The target was the putative quercetin 2,3-dioxygenase PA1210: MIERRPFDRLGHANHGWLNARHHFSFADYYDPEREDWGRLRVWNDDEIAAGSGFPPHPHRDMEIITYVREGAITHQDSLGNKGRTEAGDVQVMSAGTGIVHSEYNLEAETTRIFQIWIIPDRRGDQPRWGSKPFPKAERDGRFVTLASGDEQDSEALHIRADAEVAAVTLKAGQSAEYALENGRRAYLVPATGSIEVNGVRAEARDGLAVRDEPTLKVTALEDSEVLLVEVA

The starting design was an 85-residue minibinder: DKHTEMIDLFAEQIPKMKANIKLTKAKLKAAKALDKIQGSKAIKKLVKDYKEMKVMLKNFLKELKQQKELVKYNRDNGLPMPIYQ

The site centred on target residues P55 to R60, Q76 to G80 and T97 to S102, where prolines and V100 offered nonpolar surface among polar groups. Two binder helices lay against it, carrying F10 and F60, while the binder's tail, positions 83 to 85, reached toward target F26 and F54. All structures and outcomes were computed predictions, with nothing measured in a laboratory. Each candidate was built from the baseline, the best design up to that point.

## Candidate 1

The mutations were F to R at position 60, E to Q at 63 and Q to H at 85. F60 had touched target P56, D77, S78 and V100, E63 had met target P55 and P56, and Q85 had hydrogen-bonded to target N44 and D46. With these engineered in, the target was predicted to find the binder a far looser partner. No reliable pose emerged, so contacts could not explain the loss.

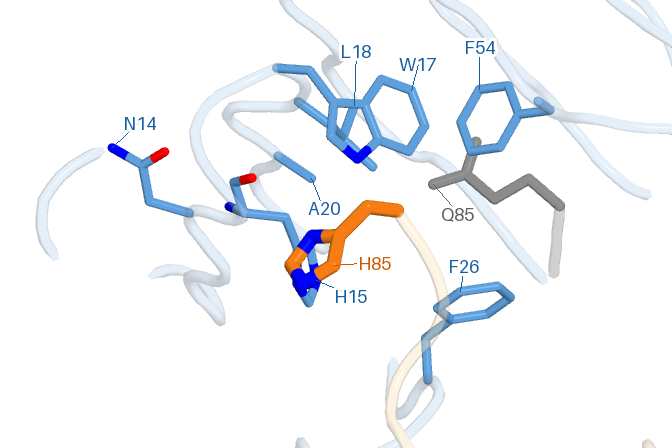
Q to H at 85, overlaid on the baseline pose near target W17, F26 and F54, with the old side chain gray, the new orange and the target blue. Dashes in these pictures mark polar contacts in a single prediction; the text follows the consensus of the predictions, so the two can differ.

## Candidate 2

F to H at position 10 accompanied I to W at 83. F10 had rested on target P56, H57, P58 and V100, and I83 on target A27. The model suggested that the pair greatly hindered recognition. H10 kept only target P58, and W83 met target F26. The smaller, polar histidine may have suited this nonpolar patch poorly.

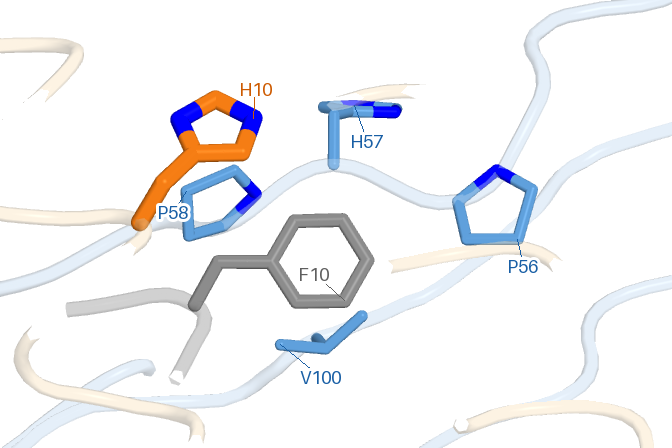
F to H at 10, beside target P56, H57, P58 and V100.

## Candidate 3

This candidate combined L to F at position 9, F to Y at 10 and F to L at 60. L9 had lain along target P58 to R60, and both phenylalanines had touched target P56 and V100. The combination made for a worse predicted binder. The pose shifted: F9 kept its partners, but Y10 lost target P56 and V100, and L60 lost target D77 and S78. Reduced packing was a plausible cause.

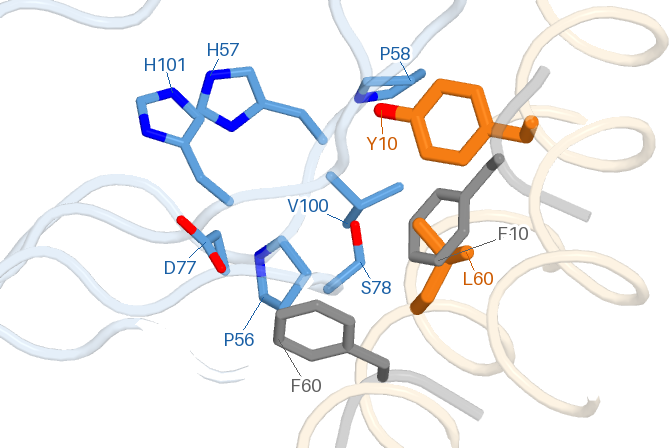
F to L at 60 and F to Y at 10, near target P56, P58, S78 and V100.

## Candidate 4

F to Y at position 10, on the target's P56 to P58 stretch, was paired with I to W at 83, beside target A27. With these introduced, predicted affinity rose, and this became the baseline. Y10 kept the ring's packing and hydrogen-bonded to the target's P56 backbone. W83 lay on target P55 and H57, and binder E12 gained a salt bridge to target R60. Either mutation could have been responsible.

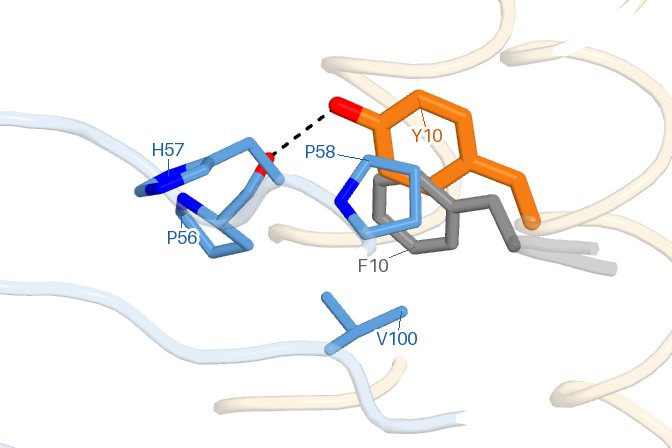
F to Y at 10, beside target P56, H57, P58 and V100.

## Candidate 5

The sole mutation was F to L at position 60, whose ring spanned target P56, Q76 to S78, V100 and H101. Its computed effect on binding was unfavorable. L60 reached only target P56 and V100, the pose moved, and binder Y10 lost its hydrogen bond. Leucine preserved hydrophobicity but apparently could not replace the broad ring here.

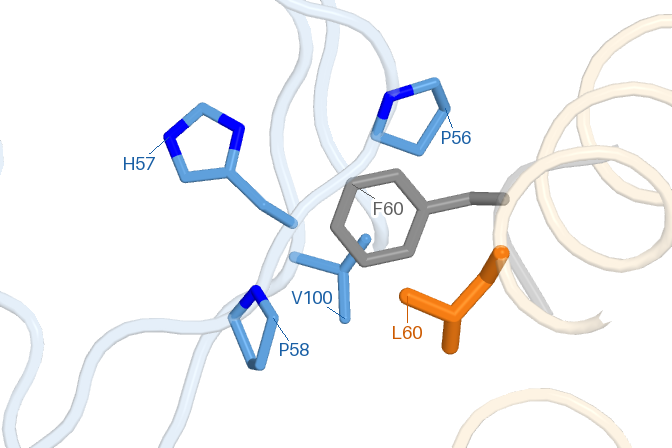
F to L at 60 near target P56 and V100, with the old binder overlaid on the new pose.

## Candidate 6

K to I at position 16 came with Q to K at 67. K16 had grazed target T97, and Q67 had leaned on target P55 and P56. The target was expected to find this a much looser partner. Neither new residue held a steady contact, and binder Y10 lost target P56 and H57, suggesting that peripheral changes had disturbed the centre.

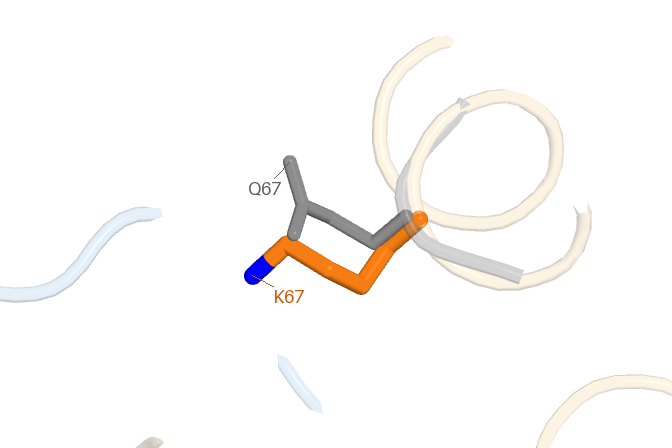
Q to K at 67, with the old binder overlaid on the new pose and no target residue near enough to draw.

## Candidate 7

The mutations were Y to F at position 10, F to L at 60 and L to A at 64, all residues that had touched target V100. Modelling indicated severely hindered recognition. In a shifted pose, F10 lacked tyrosine's hydrogen bond, L60 kept only target P56 and V100, and A64 had no stable contact. Trimming three neighbours together probably removed too much packing.

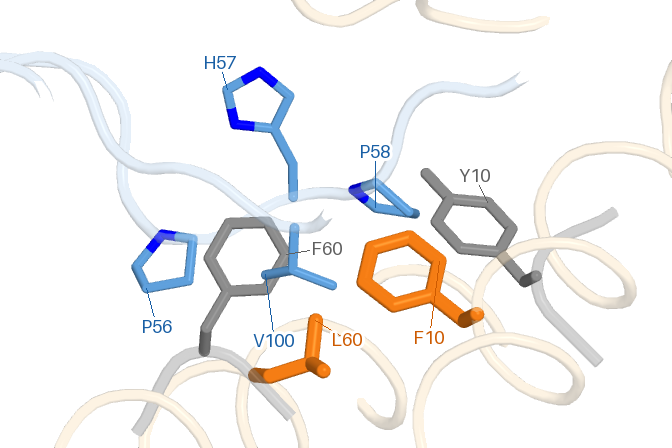
F to L at 60 and Y to F at 10 near target P56, P58 and V100, with the old binder overlaid on the new pose.

## Candidate 8

F to Y at position 60 and Q to W at 67 enlarged two residues that had contacted target P56. They made for a worse binder in the prediction. The binder shifted, Y60 exchanged target Q76 to S78 and H101 for H57 and P58, and W67 found no lasting partner. The added bulk may not have fitted the earlier pose.

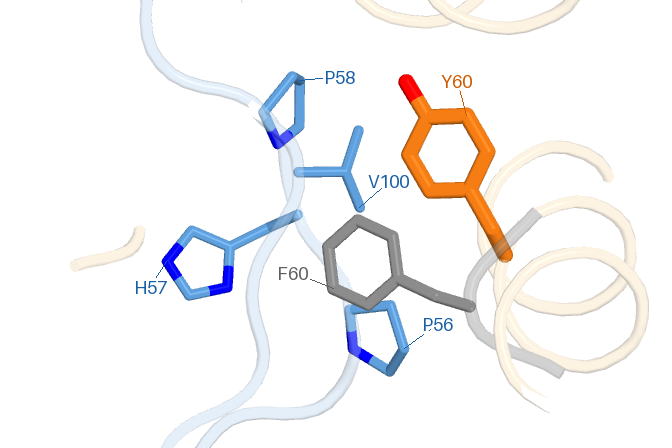
F to Y at 60 near target P56, H57, P58 and V100, with the old binder overlaid on the new pose.

## Candidate 9

F to Q at position 60 joined E to W at 63 and Q to H at 85. Besides F60's broad packing, these replaced E63's hydrogen bond to target Y104 and Q85's contact with target F54. Predicted affinity fell sharply. The binder could not be placed with confidence, leaving the cause unresolved.

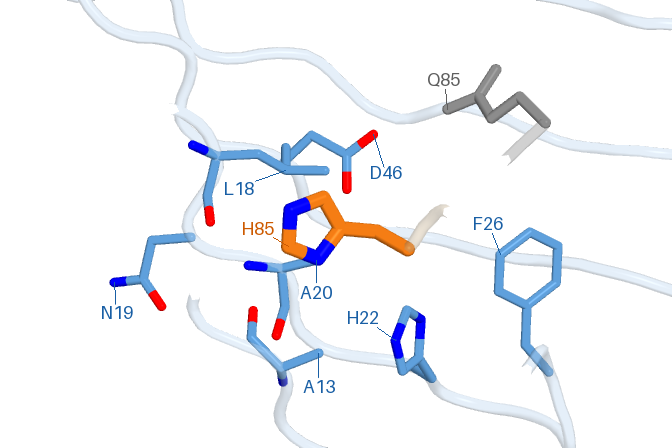
Q to H at 85, overlaid on the baseline pose near target H22, F26 and D46.

## Candidate 10

Here Y to F at position 10 and L to A at 64, both against target V100, accompanied N to F at 20, which had only brushed target S78 and L79. The computed effect on binding was favorable, and this became the baseline. F20 settled on target L79, F10 touched target H57 and P58, and A64 made little contact. Binder Q13 gained a hydrogen bond to the target's T97 backbone. Covering a leucine with a nonpolar ring plausibly helped, although no candidate tested F20 alone.

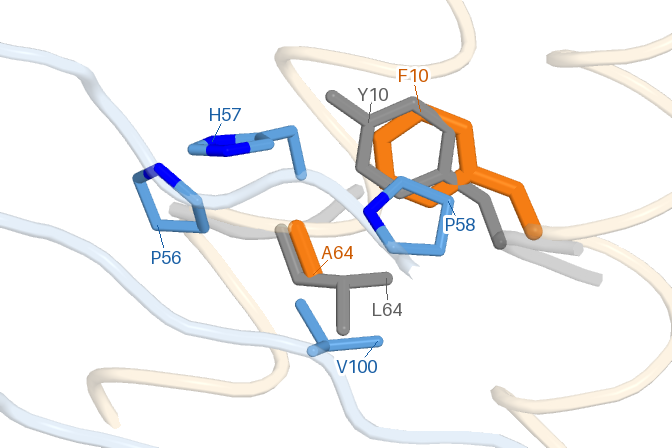
Y to F at 10 and L to A at 64, near target P56, H57, P58 and V100.

## Candidate 11

F to Q at position 10 was combined with E to Y at 63. F10 had covered target H57 and P58, and E63 had touched target P56. The target was predicted to find this a far looser partner. Q10 retained only target P58, while Y63 met target P55. As with histidine, a polar replacement at 10 seemed to cover too little surface.

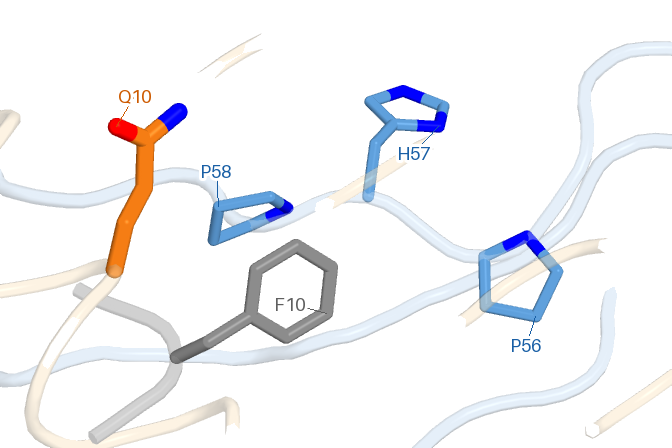
F to Q at 10, beside target P56, H57 and P58.

## Candidate 12

W to I at position 83 restored the starting residue where tryptophan had lain on target P55 and H57. The model suggested enhanced recognition, and the mutation was carried forward. I83 nestled against target H15, W17 and F54, while binder Y84 took over target P55 and H57. In this background, the smaller side chain probably let the tail seat better.

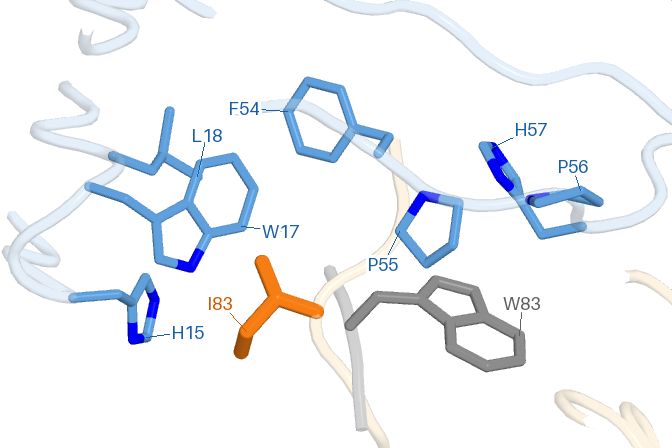
W to I at 83, among target H15, W17, F54, P55 and H57.

## Candidate 13

The mutations were L to F at position 9, F to N at 60 and E to G at 63. L9 had touched target P58 and R60, E63 target P56, and F60 all three central target segments. Together they made for an essentially unchanged predicted binder, so the baseline stayed. F9 added target H59, G63 scarcely reached target P56, and N60 touched that proline and hydrogen-bonded to the target's V100 backbone. The new contacts may have offset the missing ring.

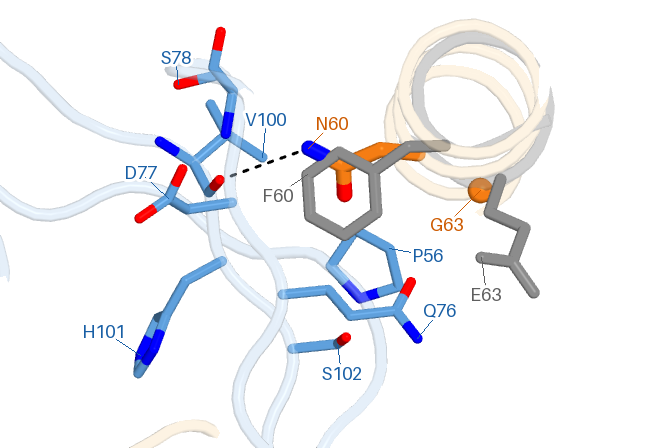
F to N at 60 and E to G at 63, near target P56, S78 and V100.

## Candidate 14

F to M at position 10, F to L at 20 and F to M at 60 replaced rings lying on target P56 to P58, on L79 and around V100, respectively. Modelled affinity fell steeply. L20 still met target L79, but M10 lost target H57 and P58, and M60 kept only target P56, S78 and V100. Flexible chains probably matched these surfaces less well than flat rings.

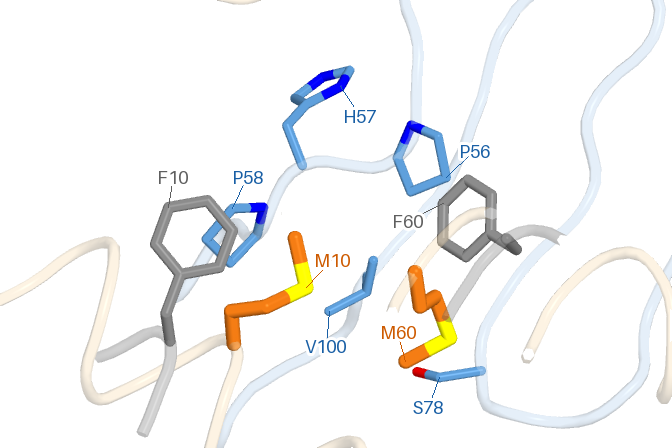
F to M at 60 and at 10 near target P56, P58, S78 and V100, with the old binder overlaid on the new pose.

## Candidate 15

E to W at position 12 and Q to Y at 13 accompanied F to N at the broadly packed position 60. E12 had paired with target R60, and Q13 had bonded to target T97. The predicted effect on binding was strongly unfavorable. Y13 kept its hydrogen bond, but W12 lost the salt bridge, and N60 touched only target P56. This time, apparently, too little compensated for the ring.

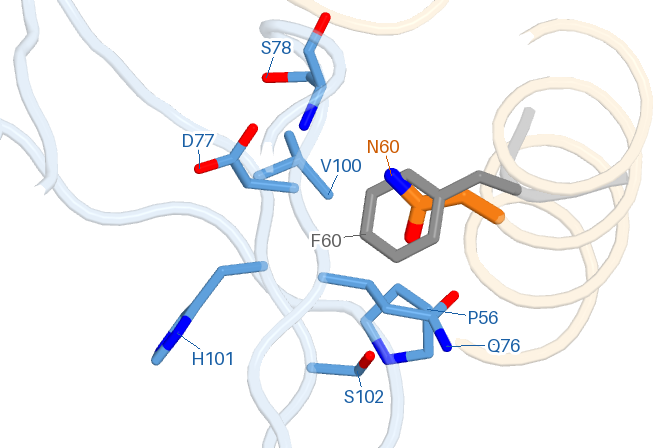
F to N at 60, near target P56, Q76, S78 and V100.

## Candidate 16

E to K at position 12 reversed the charge facing target R60, and Y to Q at 84 replaced a ring lying on target P55 and H57. The target was expected to find this a looser partner. K12 put a positive charge near the arginine, and Q84 kept only target H57. Repulsion and lost packing could both have contributed.

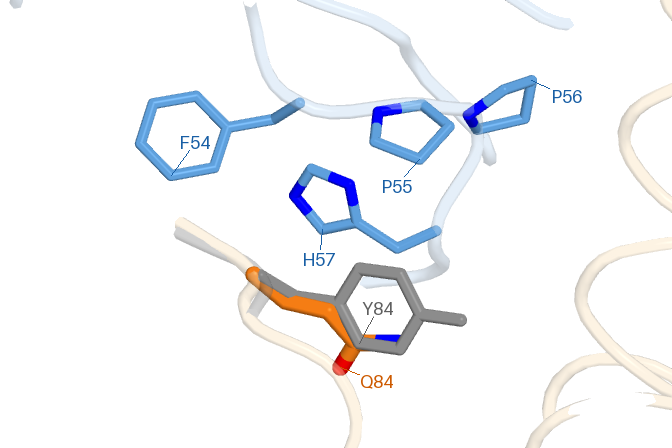
Y to Q at 84, beside target F54, P55, P56 and H57.

## Candidate 17

L to V at position 9, on target P58 and R60, came with F to Y at 60, whose ring extended to target Q76 and S102. The model suggested that recognition was hindered. Both new residues kept their predecessors' partners, and Y60 added hydrogen bonds to target Q76 and S102. These local contacts did not explain the decline, though a few were lost elsewhere, and burying a hydroxyl can cost more than its bonds repay.

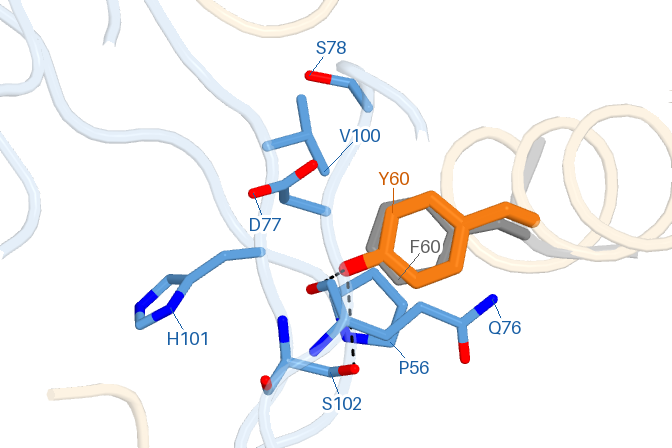
F to Y at 60, among target P56, Q76, V100 and S102.

## What the target wanted

Candidate 12 was the best design overall: DKHTEMIDLFAEQIPKMKAFIKLTKAKLKAAKALDKIQGSKAIKKLVKDYKEMKVMLKNFLKEAKQQKELVKYNRDNGLPMPIYQ

It differed from the start only by N to F at position 20 and L to A at 64, yet was predicted to bind far better, with a confidently modelled interface.

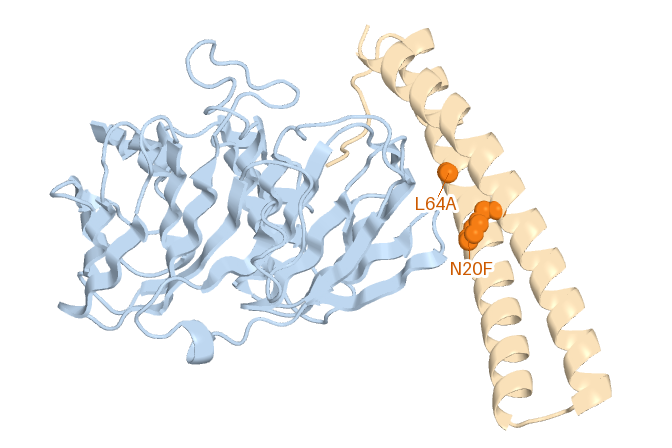
The final complex, with the target pale blue, the binder pale orange and side chains that differ from the start as orange spheres.

The predictions favored an aromatic ring at binder position 10, F or Y, against target P56 to P58, and phenylalanine at 60 between target P56, Q76 to S78 and V100 to S102. Around this core, the preferred design placed F20 on target L79, together with a small A64, an acidic E12 opposite target R60, Q13 at the target's T97 backbone and Q67 on target P55 and P56. In its tail, isoleucine was favored over tryptophan at 83, with Y84 on target P55 and H57 and Q85 hydrogen-bonded to target D46.

The predictions disfavored leucine at binder position 60, and every other replacement there also accompanied a decline, except asparagine in one combination. Candidates with H, Q or M at 10, W or K at 12, K or W at 67, or H at 85 also fared poorly, although these mutations were tested only alongside others.